Side-chain replacements in a minibinder against transcription factor E

The target is the HTH TFE/IIEalpha-type domain of transcription factor E from Methanococcus maripaludis: ENPLIQQVLFEIMDEDVVGFDVLSVLINTNEVTDDEISRQLDVKLNNIRRILYKLYEARLVDYNREKDEETNWYTYTWKPSLEKVP

The starting binder has 68 residues: GLSQKTQMQAILALLKVVKAARERGDPAARGITPEDLRNIRMAVMRELEAGSTESIEAITRRVLRRRQ

Folding the sequences together gives this model.
């Protein structure tokens, strides 16, 4: 089992309490941008990104990246991971 | 094994139940460590895999209270 998962869950309970709300949004919407999570929760985007990367390291979320051909702008959409947790 | 969706829902239930217990001052939620979270999570997943008909939250509350 990935040892980061329980540490990240502990941090969500103790320090990063917004992480529960982030996971809840992801599971309920299945696919959402970091910006939309930030707006829904009224939490600064940088804090949302920090939490998302912690969740990504624990293999609880994943992202998809799309490039807008006109602007070279990337859009990141996040989703809960469907990989089996041992 | 359990589906990834069910495992994610169990994680949400764990966080919700423990957070609520801490806010109430419940002794069962005092001093929880990452290893305690792992043990609670594993116990809940074991019951779900065995075919429990209780809600994930109900199982989680019961497992949490048994740790004290």
């Amino acid at each position: 089992e990935n040892p980061l998962i329980q540490q990240v869950l502990f941090e969500i309970m103790d320090e990063d309490v917004v992480g529960f709300d982030v996971l809840s949004v992801l599971i309920n919407t299945n696919e959402v941008t970091d910006d939309e999570i930030s707006r829904q929760l009224d939490v600064k985007l940088n804090n949302i990104r920090r939490i998302l990367y912690k969740l990504y390291e624990a293999r609880l979320v994943d992202y998809n990246r799309e490039k807008d051909e006109e602007t070279n702008w990337y859009t990141y959409t996040w989703k809960p991971s469907l990989e089996k947790v041992p | 094994g359990l589906s990834q969706k069910t495992q994610m829902q169990a994680i949400l239930a764990l966080l919700k139940v423990v957070k609520a217990a801490r806010e109430r001052g419940d002794p069962a939620a005092r001093g929880i460590t990452p290893e305690d979270l792992r043990n609670i999570r594993m116990a809940v997943m074991r019951e779900l895999e065995a075919g429990s008909t209780e809600s994930i939250e109900a199982i989680t509350r019961r497992v949490l209270r048994r740790r004290q």

The site is a largely helical, hydrophobic surface formed by target L9, F10, M13, F20, L23 and I27, with polar E1, Q6 and D14 beside it. The binder's first helix lays M8, I11, L12, L15 and V18 across this surface, and its R22 forms a salt bridge with target D14. The second helix adds P34, L37, R38 and R41. Every structure here is a model, and every verdict on binding comes from calculation rather than experiment. All replacements are in the binder.

Step 1 is Q4->N/P34->F/R38->K. Binder Q4 rests on target L82, P34 on target Q6, Q7 and F10, and R38 lies against target Q6 while pairing with E1. The result is a predicted loss. N4 hydrogen-bonds to the target backbone at L82 and E83, but F34 drops target Q6 and K38 makes no salt bridge. The losses on the second helix may outweigh the new bonds.

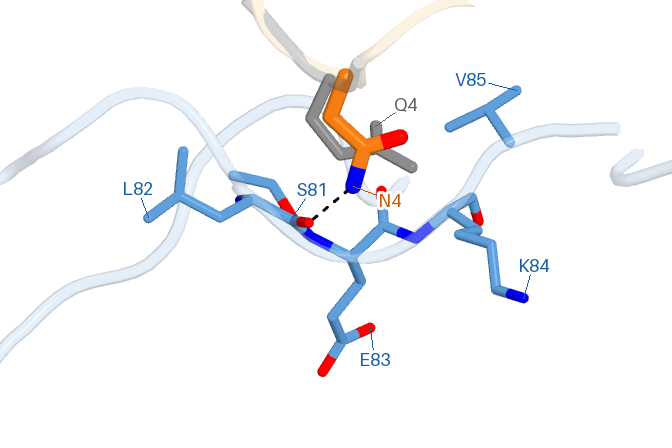
Q4->N beside target L82, E83 and K84, with the old side chain gray, the new one orange and target residues blue. These views use one predicted model apiece and draw its polar contacts as dashes; the text follows the consensus of the predictions, so the two can differ.

Step 2 applies K16->V/I32->V to the starting design. Binder K16 lies against target F20, and I32, in the loop, grazes target F10 and M13. The pair is predicted to diminish binding sharply. V16 still meets F20, while binder L12 loses target S24. Such small shifts hardly explain the drop, though valine's low helix propensity may contribute.

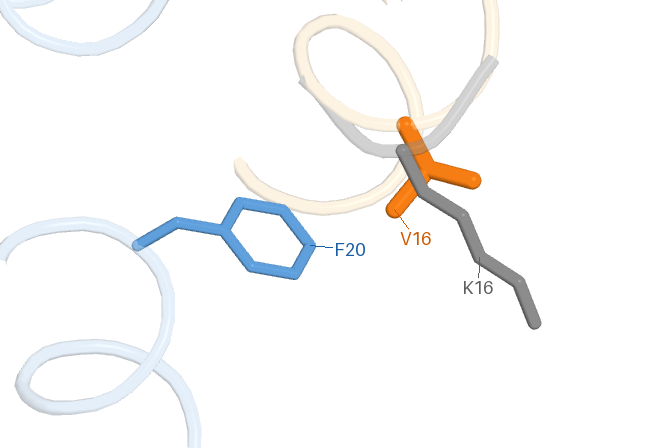
K16->V next to target F20.

Step 3 is M8->W/V18->N/T33->M. Binder M8 nestles among target I27, L60 and P80, V18 covers target M13, and T33 skims target F10. A large predicted loss follows, and the binder can no longer be placed reliably. Tryptophan may crowd a space that suits flexible methionine, or polar asparagine may be a poor partner for target M13.

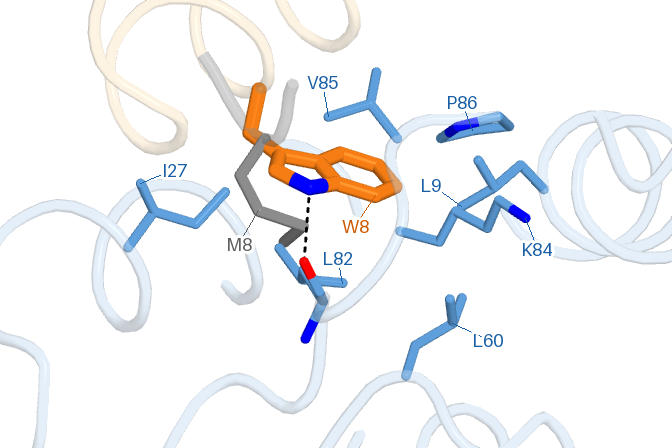
M8->W among target residues including I27, L60 and L82.

Step 4 tries K16->I/K19->R. Binder K16 touches target F20, whereas K19 has no consistent partner. This is predicted to diminish binding. I16 keeps F20, R19 reaches target M13, and binder Q4 gains hydrogen bonds to target S81 and E83, so the contacts do not account for the loss.

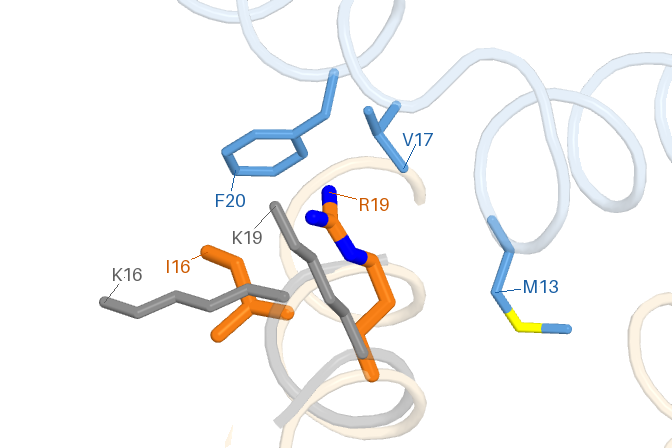
K16->I/K19->R with target M13, V17 and F20.

Step 5 is Q7->Y/K16->W/I32->Q. Binder K16 sits on target F20, while Q7 only brushes target K84 and V85, and I32 target F10 and M13. The predicted loss is large, with no dependable bound arrangement. Tryptophan's bulk is one possible cause, but the three effects cannot be separated.

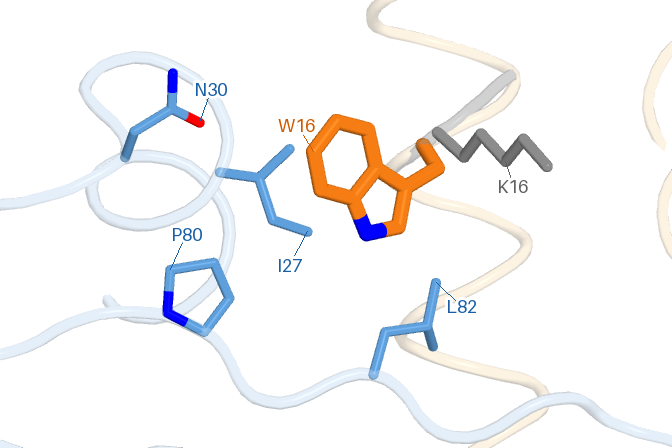
K16->W with target I27, N30, P80 and L82, the old binder superimposed on the new pose.

Step 6 is Q7->R/K19->R/R38->Y. Binder Q7 lies at the fringe of target K84 and V85, K19 lacks a steady contact, and R38 meets target E1 and Q6. The combination is predicted to boost binding and becomes the best design so far. R7 hydrogen-bonds to the backbone of target V85, and binder Q4 to that of S81 and V85. R19 lies across target V17 and F20. Y38 keeps target Q6, although the salt bridges to E1 from binder positions 38 and 41 both go. Arginine's reach may compensate by securing the target's C-terminal stretch and covering more hydrophobic surface. K19->R was also in step 4, so it does not ensure a gain.

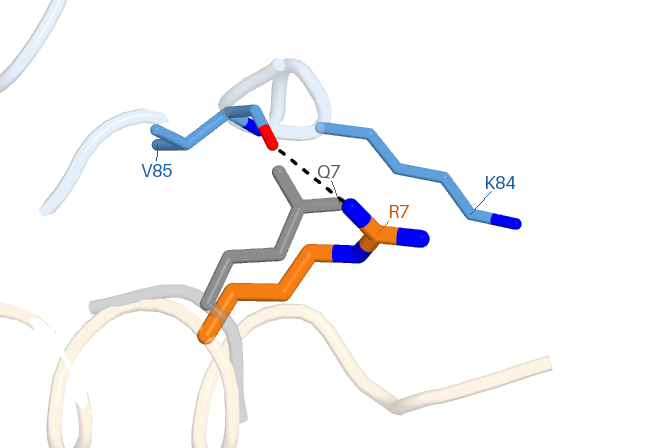
Q7->R beside target K84 and V85.

Step 7 builds on that design with R19->V/T33->R/M45->Y. Binder R19 spans target V17 and F20, while T33 and M45 just reach target F10 and P86, respectively. Predicted binding falls. V19 retains only F20, R33 and Y45 remain marginal, and binder Q4 and R7 lose their bonds to target V85. The shorter side chain at 19 and those lost bonds are plausible causes.

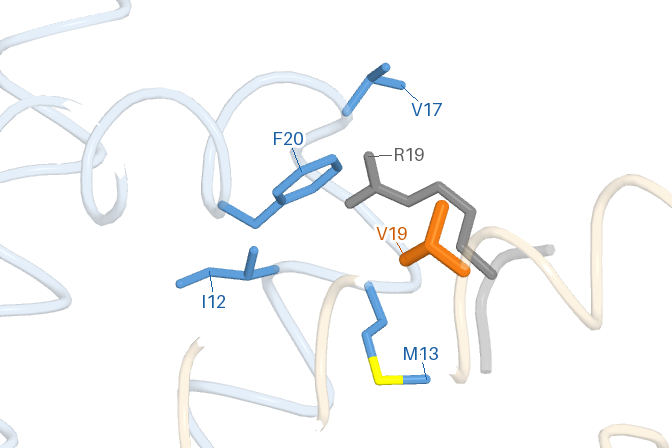
R19->V with target I12, M13, V17 and F20.

Step 8 is Q4->V/R19->V/R22->Y. Binder Q4 bonds to the target backbone at S81, E83 and V85, R19 covers target V17 and F20, and R22 engages target M13 and D14. This brings a large predicted loss and leaves the binder's position uncertain. A valine side chain cannot hydrogen-bond and tyrosine cannot form the salt bridge, so the first helix probably loses anchors at both ends.

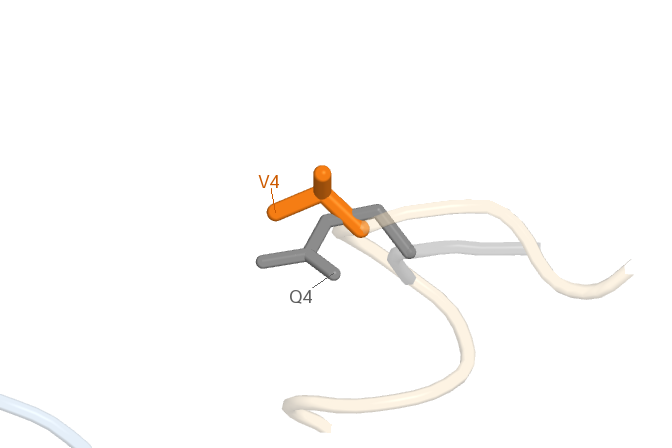
Q4->V with the old binder overlaid on the new pose and no target residue near enough to draw.

Step 9 tries G1->P/K16->L/R19->K. Binder G1 has no stable partner, K16 touches target F20, and R19 touches target V17 and F20. The outcome is a predicted loss. P1 stays free and L16 keeps F20, but K19 merely grazes target F20 and D21, and binder Q4 loses its bonds to target S81 and E83. Lysine may cover this patch less well than arginine's flat guanidinium group.

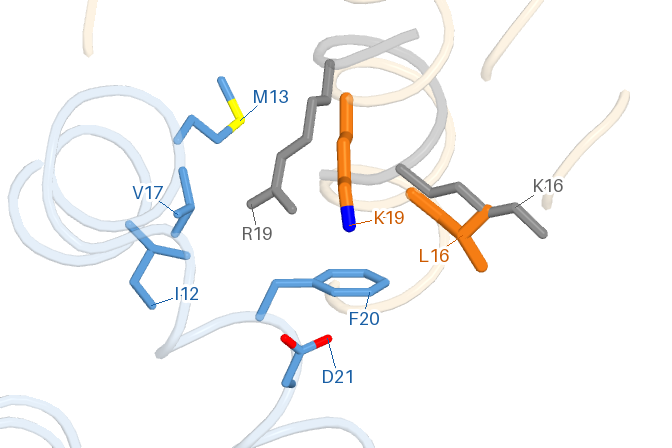
K16->L/R19->K near target V17, F20 and D21.

Step 10 is L2->Y/Q9->S/R22->T. Binder L2 skims target K84, Q9 skims target I27 and N28, and R22 lies over target M13 while pairing with D14. Binding is predicted to drop steeply. Neither Y2 nor T22 holds a target contact, and S9 remains peripheral. Losing R22's charge and reach is the likeliest reason, consistent with step 8, although neither step changes it alone.

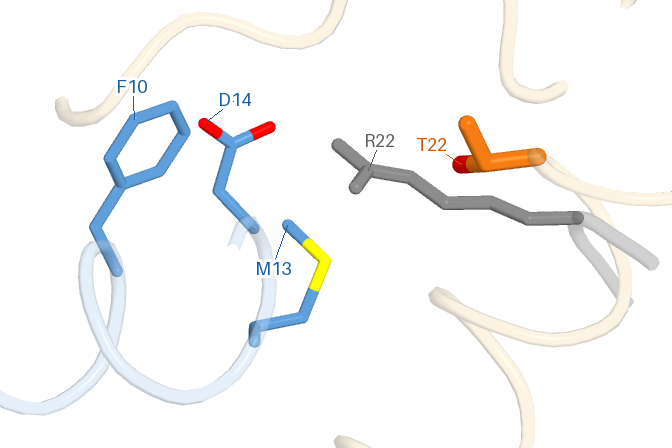
R22->T with target F10, M13 and D14.

Step 11 is G1->P/K16->I, replacing the unengaged first residue and the lysine on target F20. It gives a predicted loss. P1 finds no partner and I16 still meets F20, while binder Q4 trades backbone bonds at target S81 and E83 for one at L82. Contacts at the replaced positions offer no clear explanation.

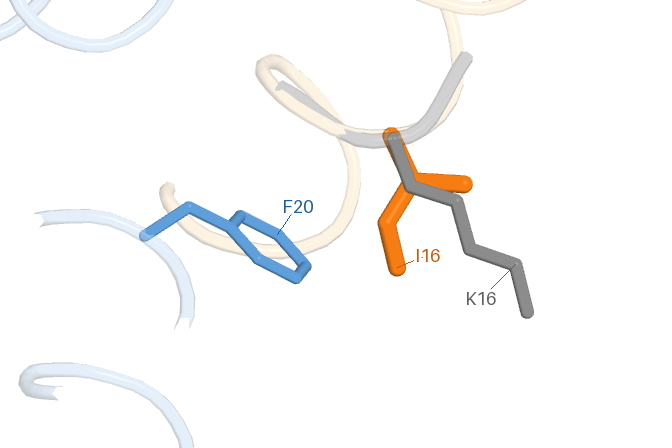
K16->I beside target F20.

Step 12 is G1->P/K16->I/V18->W, again on the step 6 design. Binder G1 is free, K16 meets target F20, and V18 meets target M13. This is a predicted gain, and all three replacements carry forward. W18 spreads over target F10 as well as M13, and binder M8 picks up target L23 and P80. P1 remains free and I16 only brushes F20. Since V18->W is the sole difference from step 11, it earns the credit in this background, probably because the broad indole ring buries hydrophobic surface that valine cannot reach.

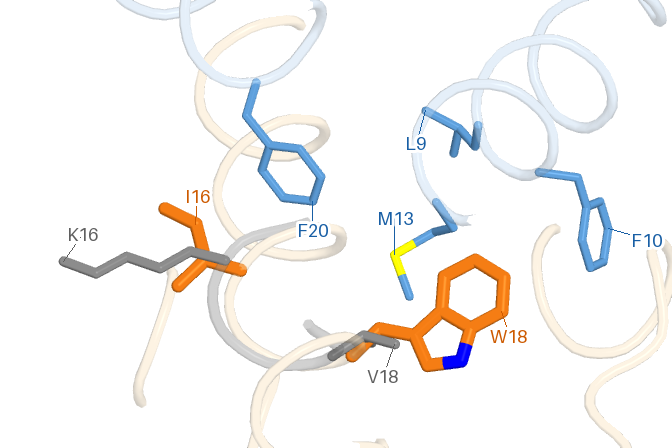
K16->I/V18->W with target L9, F10, M13 and F20.

Step 13 makes M42->Q/M45->R in the second helix. Binder M42 grazes target E1, and M45 has no lasting contact. The pair is predicted to boost binding, giving a new best design so far. Q42 hydrogen-bonds to target E1, R45 stays unengaged, and binder P34 gains target Q6 as Y38 loses it. An amide likely suits the glutamate better than methionine does. R45 might add longer-range attraction to this acidic target, but neither replacement is tested alone.

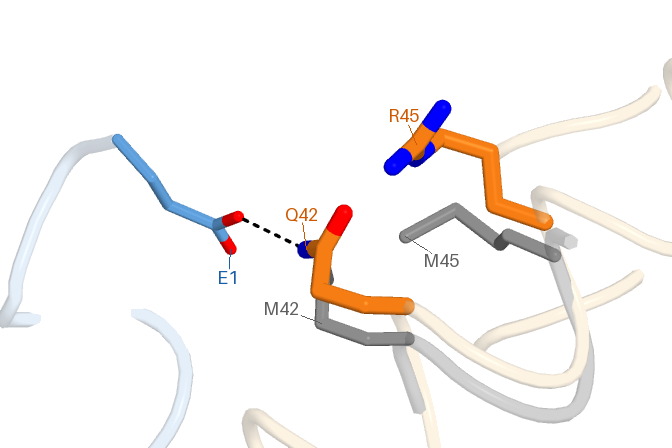
M42->Q/M45->R with target E1.

Step 14 is K5->Y/I11->F/R19->H. Binder K5 leans on target I27, I11 on target L9, and R19 now on target M13 and F20. The predicted loss is large, and no trustworthy pose emerges. Phenylalanine may be too bulky for the middle of the interface, though either other replacement could contribute.

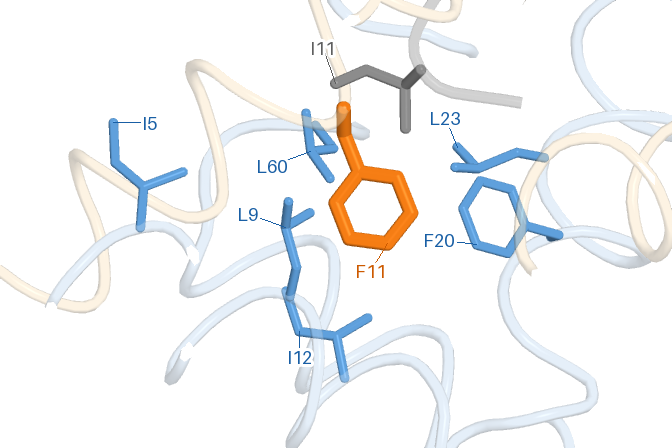
I11->F among target I5, L9, I12, F20, L23 and L60.

The best design overall comes from step 13. It carries G1->P/Q7->R/K16->I/V18->W/K19->R/R38->Y/M42->Q/M45->R, has a confidently modelled interface, and shows a large predicted gain over the start: PLSQKTRMQAILALLIVWRAARERGDPAARGITPEDLYNIRQAVRRELEAGSTESIEAITRRVLRRRQ

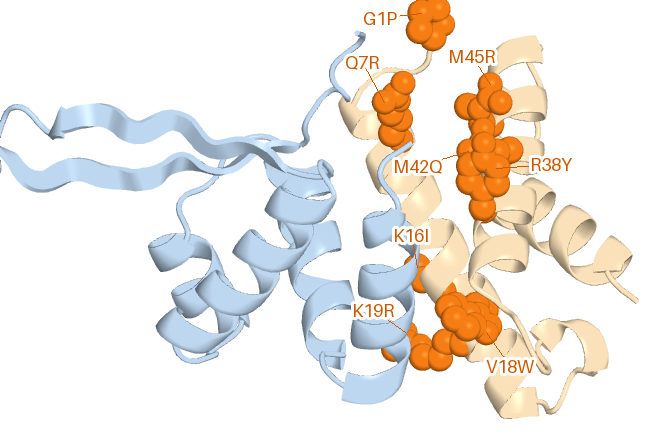
The final complex, with the target pale blue, the binder pale orange and side chains that differ from the start as orange spheres.

The predictions favor a binder whose first helix presents a hydrophobic face, with M8, I11, L12 and L15 covering target L9, M13, F20, L23 and I27. The best-supported addition is tryptophan at binder position 18, which finally lies over target L9, F10 and M13. On the second helix, P34 and L37 extend the packing to target Q6 and F10.

Around that core, the predictions favor long polar side chains: binder R22 paired with target D14, R19 across target M13 and F20, R41 and Q42 at target E1, and Q4 beside target P80 to L82. They disfavor designs that remove R22, put aromatics at binder positions 8 or 11, place asparagine at 18, or exchange R19 for valine, lysine or histidine, although each warning rests on combined replacements. Hydrophobicity alone is an unreliable guide, since hydrophobic replacements at binder position 16 accompany a predicted gain only when W18 comes with them.